# Mutating a nanobody against EcaC

The target was EcaC from Kibdelosporangium sp. MJ126-NF4.

Target sequence: MGMAARPIMQQPVDEKDHQRVREIVAEMDAALADLDATRFDARFTADAVFTTPAGQRFVGWEDITAYHQQALAAAPDGYRSHYTIDRLAFPTTDVAVVWVRQQVSLAEGTFSNVGTWVLIKKENTWWIHTIQNTGVK

Starting nanobody, numbered sequentially along the chain: QVQLVESGGGLVQSGDSLRLSCTASGRSISTLSLGWYRQAPGKRRELVADISSGGRINYADSVKGRFTISRDNTKDTVYLQMNSLKPEDTAVYYCNAFSFRTYEQYWGKGTQVTVSS

Folding the sequences together gives this model.
Amino acid sequence: MGMAARPIMQQPVDEKDHQRVREIVAEMDAALADLDATRFDARFTADAVFTTPAGQRFVGWEDITAYHQQALAAAPDGYRSHYTIDRLAFPTTDVAVVWVRQQVSLAEGTFSNVGTWVLIKKENTWWIHTIQNTGVK
Amino acid sequence: QVQLVESGGGLVQSGDSLRLSCTASGRSISTLSLGWYRQAPGKRRELVADISSGGRINYADSVKGRFTISRDNTKDTVYLQMNSLKPEDTAVYYCNAFSFRTYEQYWGKGTQVTVSS
């Protein structure tokens, strides 16, 4: 008797759910282009967790948005950010995992971060519960 | 490693002025965004003013017209000129620095400002 094959956790999902998750990433990208923390943080759950590429962890929407309001208000001239989706998967019909690359442009050069985003569908609405970022050398 | 040391706090009377300084060591501040925050007893720390590496400035509404933030990159120092001080300005004032390259944030230990009526 051979070992059972490793399961594939990806579930069939409605194309509208796939589209909505991609649209959330695009909305957050546009919010950063406008340096608009209110729009950037609009989809976080009340108990969301956000970890910066430097390893600083913020727990709860209030702390997350206080951090983003602060940081974006002080953004230097020429700061630009662009998100690219490397992979999108649905381990369940109500859970999406997005692997996102952020490219950041500053006067001193271009830098990147990668992130794992976990989104949860509740009452037909997708919310961001967790974003974990890692700096790329 | 960036270390921030505030100075210039003290006890003053309503209407007086103070100038706070924050000197950085460990690296140049030229690529950092800098700010002043304050925390009164029993309250959350709040933004007073910040200044980006390119010179863009923001103020809290409660201090606009009275406080002025500035930076001197050759001395690795950020300043807060506080005019027309009020008892409501009483707080510990903290210097903050942030790198948009590394997303690292640095805080000073704070300097006390007390404004008597």

All structures and outcomes here came from computational predictions, and none was measured.

## Step 1: N58W and E104I

The nanobody's N58, in CDR2, hydrogen-bonded to the backbone of EcaC's A73, while E104, in CDR3, only grazed the target's A54. With tryptophan and isoleucine in their places, the design ranked worse and was dropped. No reliable binding pose emerged. Losing the hydrogen bond may have mattered, but the mutations were not tested separately.

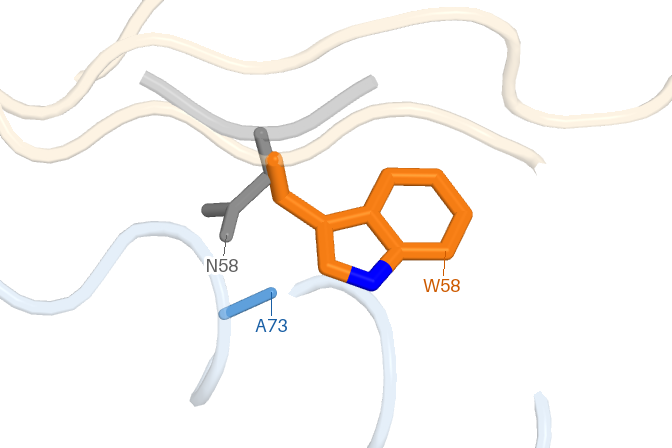
N58W beside EcaC's A73, with the old side chain gray, the new one orange and the target blue. Only one of the repeated predictions is pictured each time, with dashes for its possible hydrogen bonds; a bond that most other predictions lack is treated as absent in the text.

## Step 2: F98Y

F98, in CDR3, rested against EcaC's Y67, a helix residue. Tyrosine ranked better, and this variant became the working design.

The ring kept that contact and reached the target's A71, while Y98 also hydrogen-bonded to Y67. The added hydroxyl probably supplied a polar link at no cost to packing. Nearby, the nanobody's Y103 met EcaC's F111 and switched its hydrogen bond from the target's Q102 to N113.

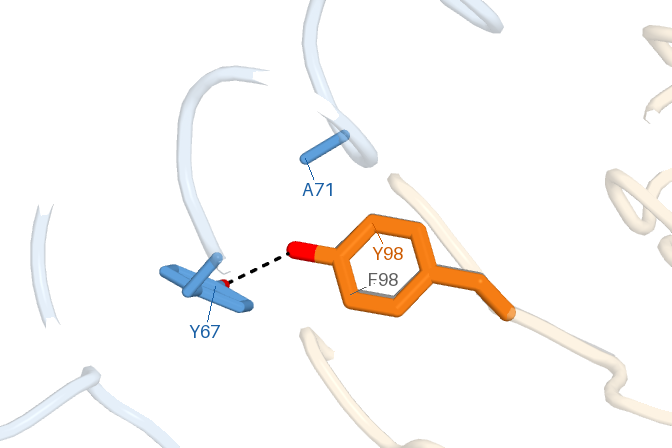
F98Y with EcaC's Y67 and A71.

## Step 3: Y103L

Y103, in CDR3, lay against EcaC's P53, F111 and N113, hydrogen-bonding to the last. Leucine ranked about the same, so tyrosine stayed. L103 kept only the P53 contact, and the nanobody's R101 lost touch with F111, suggesting that the missing interactions contributed little.

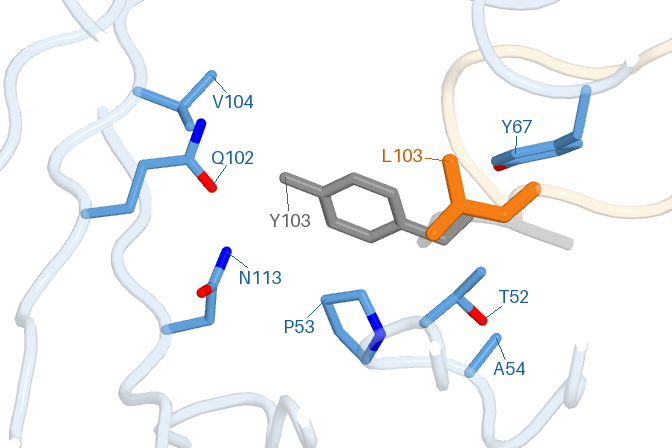
Y103L among target residues including P53, Q102 and N113.

## Step 4: R56Q

In CDR2, R56 formed a salt bridge with EcaC's D77 and a hydrogen bond to the backbone of its A75. The glutamine variant ranked worse and was set aside. Its placement on the target was uncertain, but a shorter, neutral side chain cannot form that salt bridge, a likely reason for the drop.

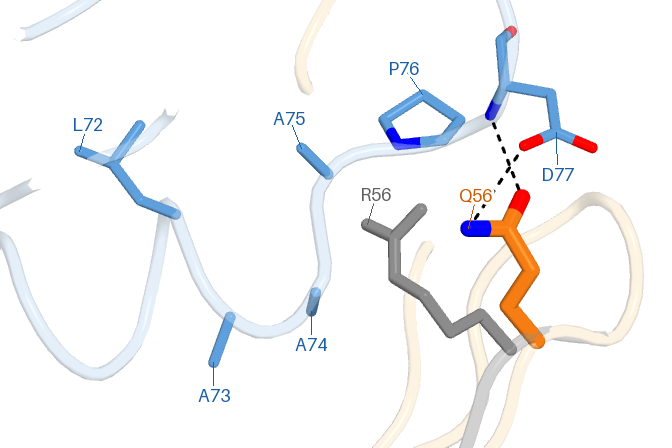
R56Q beside the EcaC stretch from L72 to D77.

## Step 5: G54K and I57T

Neither G54 nor I57, both in CDR2, touched the target consistently. Changing them to lysine and threonine gave a design that ranked far worse and was discarded. With no dependable pose, the contacts offered no explanation, though either mutation might have disturbed the loop.

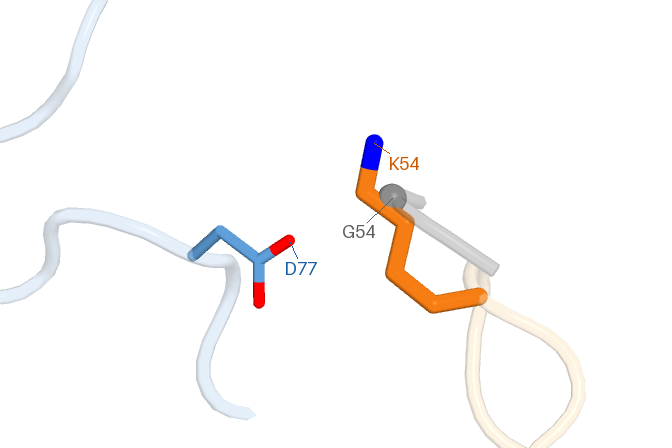
G54K near EcaC's D77.

## Step 6: Y103V

Valine next replaced the CDR3 tyrosine that touched EcaC's P53, F111 and N113. The ranking hardly moved, and the working design kept Y103. V103 sat against the target's T52 and P53. As with leucine, a modest hydrophobic contact around P53 seemed to be enough.

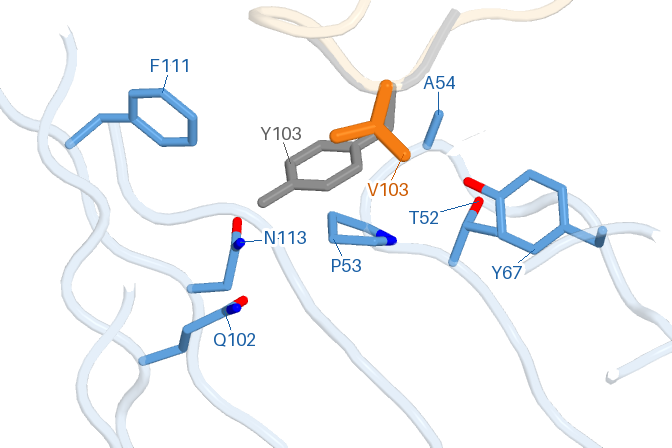
Y103V with target residues including T52, P53, F111 and N113.

## Step 7: R56F and F100V

The nanobody's R56 paired with EcaC's D77, while F100, in CDR3, nestled among the target's A71, A74, A75, P76, Y79 and L106. The double mutant ranked far worse and was not kept. It could not be placed reliably. Removing a salt bridge and shrinking a well-packed side chain could both have hurt, in unknown proportions.

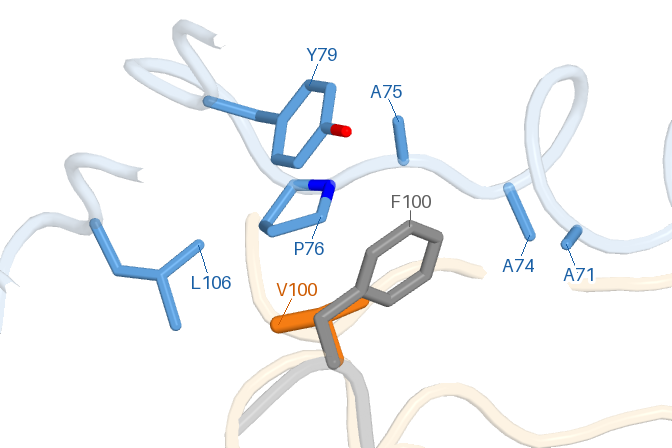
F100V, laid onto the earlier design's pose, with EcaC's A71, A74, A75, P76, Y79 and L106.

## Step 8: T31Y

T31, in CDR1, had no consistent partner on EcaC. Tyrosine there ranked worse, leaving the working design unchanged. The prediction settled on no convincing pose, and the contacts did not explain the loss.

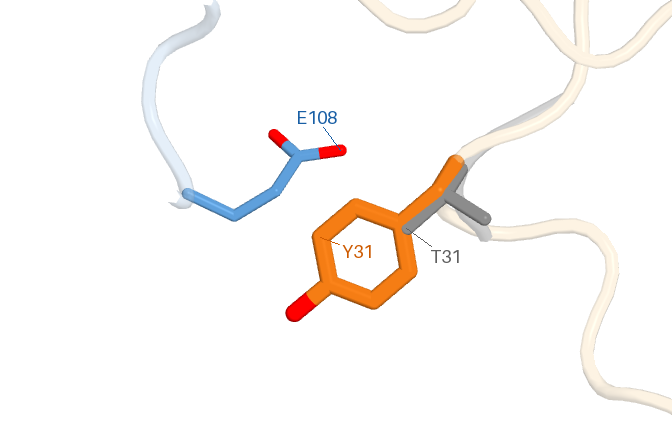
T31Y near EcaC's E108.

## Step 9: S33H

S33, also in CDR1, hydrogen-bonded to the backbone of EcaC's A74. With histidine, the variant ranked far better and became the working design.

H33 lay against the target's A73 and A74. The serine's hydrogen bond was gone, as was one from the nanobody's framework residue Y37 to EcaC's Q70. Small alanines leave room for a ring to approach a helix, and covering them apparently outweighed those losses.

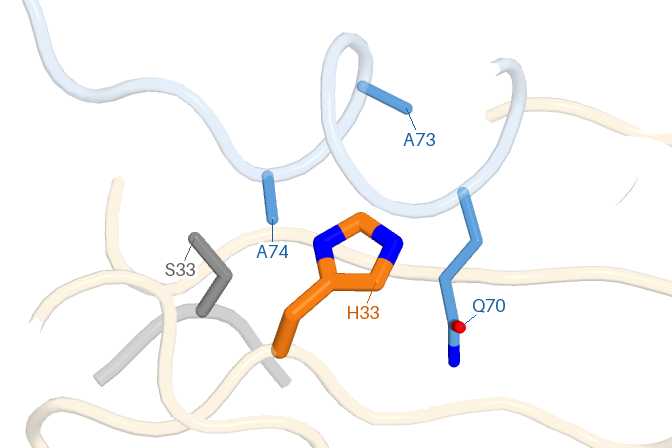
S33H with EcaC's Q70, A73 and A74.

## Step 10: S52H and N58P

By now, S52 and N58 in CDR2 each only brushed EcaC's A73. Histidine and proline together ranked far worse, and neither was retained. No trustworthy pose was found. Proline may have distorted the backbone, or histidine may have crowded the interface.

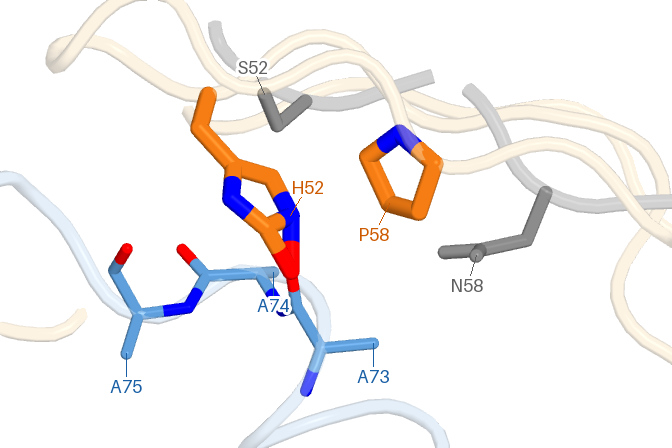
S52H and N58P beside EcaC's A73, A74 and A75.

## Step 11: Y98N

The nanobody's Y98 hydrogen-bonded to EcaC's Y67 and lay along the target helix at Y67, Q70, A71 and A74. Asparagine ranked far worse, so tyrosine remained. The variant's pose was uncertain. Taken with step 2, this suggested that a polar group helped here when carried on a large ring, but could not replace one.

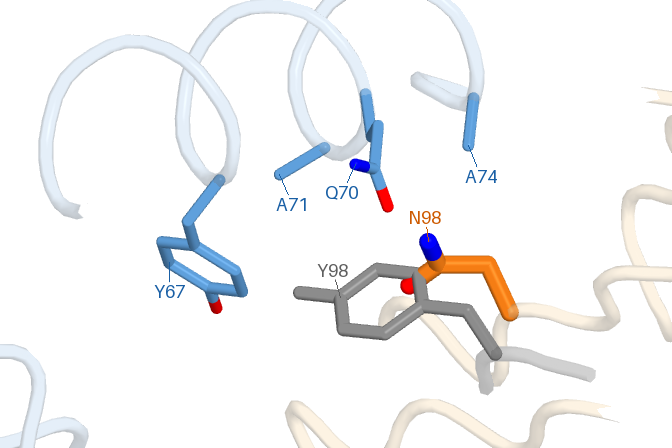
Y98N with EcaC's Y67, Q70, A71 and A74.

## Step 12: T102V

T102, in CDR3, made only glancing contact with EcaC's A54. Valine, similar in shape but lacking the hydroxyl, ranked worse and was dropped. It grazed A54 just as lightly, and the nanobody's Q105 gained contact with the target's Q70, so the contacts did not account for the result.

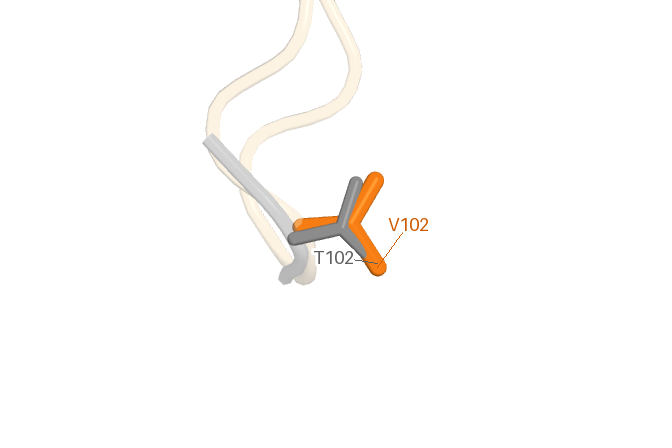
T102V, with no target residue close enough to be drawn.

## Step 13: F100L

The ring of the nanobody's F100 occupied the largely hydrophobic patch formed by EcaC's A71, A74, A75, P76, Y79 and L106. On swapping it for leucine, the design ranked far worse, and phenylalanine stayed.

L100 still touched A74, A75 and Y79 but no longer reached A71, P76 or L106. Hydrophobicity alone seemed insufficient: the patch probably needed the breadth of a ring.

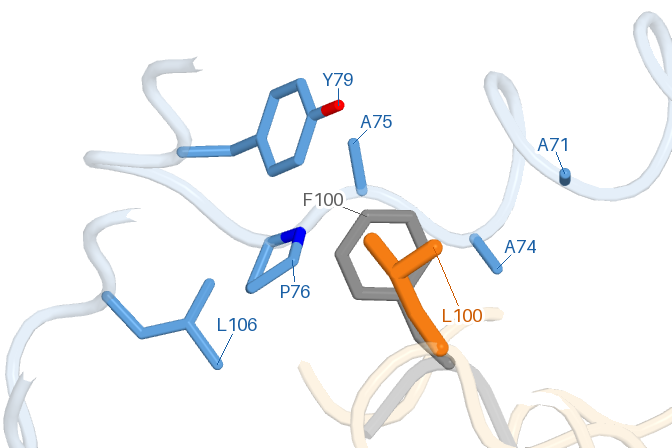
F100L among EcaC's A71, A74, A75, P76, Y79 and L106.

## Step 14: G54E and N58R

In CDR2, G54 had no lasting target contact, and N58 just skimmed EcaC's A73. The glutamate and arginine pair ranked better and joined the working design.

R58 settled against A73. E54 met the target's P76 and D77 and hydrogen-bonded to the D77 backbone, although this brought negative charges close together. The added contacts may have outweighed that repulsion, but neither mutation could be credited alone.

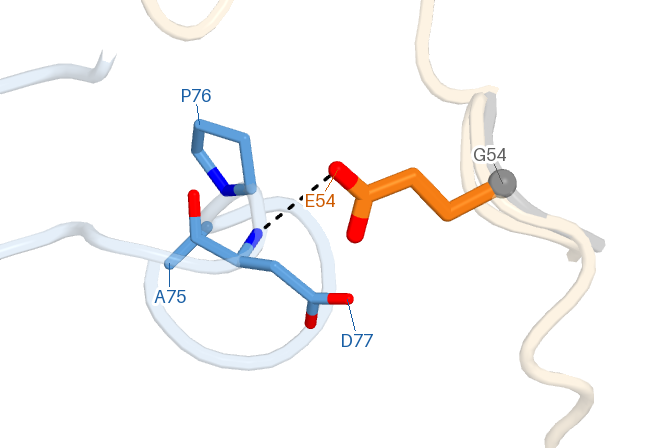
G54E beside EcaC's A75, P76 and D77.

## Step 15: S52N

S52, in CDR2, was in faint contact with EcaC's A73. Asparagine left the ranking essentially level and was not adopted. N52 touched the target's A74 and hydrogen-bonded to the A73 backbone, while the nanobody's R56 lost its own bond to that backbone. One interaction may simply have replaced another.

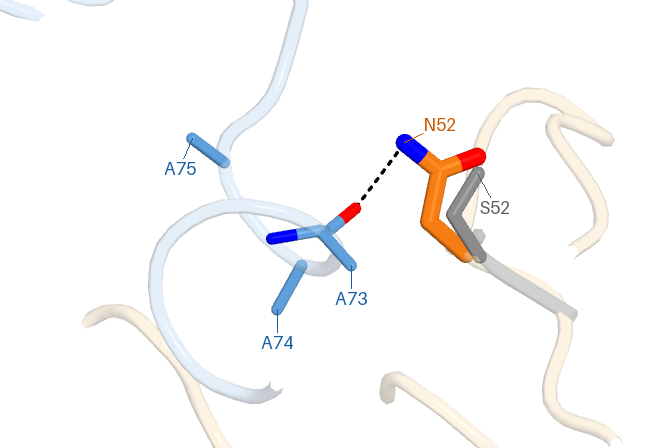
S52N with EcaC's A73, A74 and A75.

## The final design

The best design was the one from step 14, carrying S33H, G54E, N58R and F98Y. It ranked far better than the starting nanobody, and its interface was predicted with confidence.

Final sequence: QVQLVESGGGLVQSGDSLRLSCTASGRSISTLHLGWYRQAPGKRRELVADISSEGRIRYADSVKGRFTISRDNTKDTVYLQMNSLKPEDTAVYYCNAYSFRTYEQYWGKGTQVTVSS

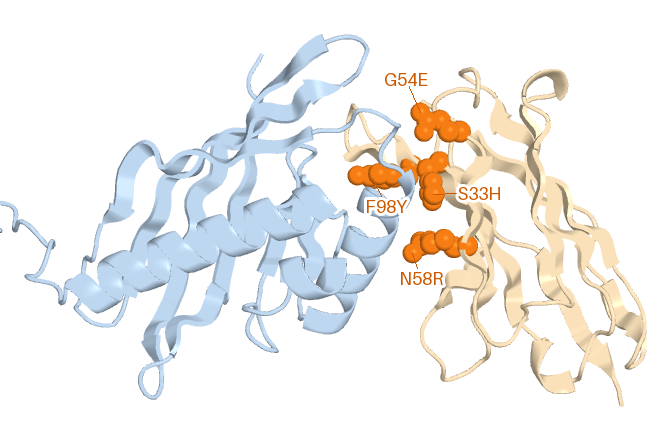
The final complex, with EcaC pale blue, the nanobody pale orange and the mutated side chains as orange spheres.

## What EcaC wants from a binder

The predictions favored rings against EcaC's helix and loop from Y67 to Y79. On the nanobody, that meant phenylalanine at 100 filling the hydrophobic patch, tyrosine at 98 bonding to the target's Y67, and histidine at 33 covering its A73 and A74.

In CDR2, they favored arginine at 56 opposite EcaC's D77, plus glutamate at 54 and arginine at 58 as a pair. Nanobody position 103 was tolerant, accepting tyrosine, leucine or valine against the target's P53.

The predictions argued against shrinking the nanobody's rings at 98 and 100 or removing the charge at 56. They also disfavored T31Y, T102V and the G54K and I57T pair, so positions with little target contact should not be assumed free to change.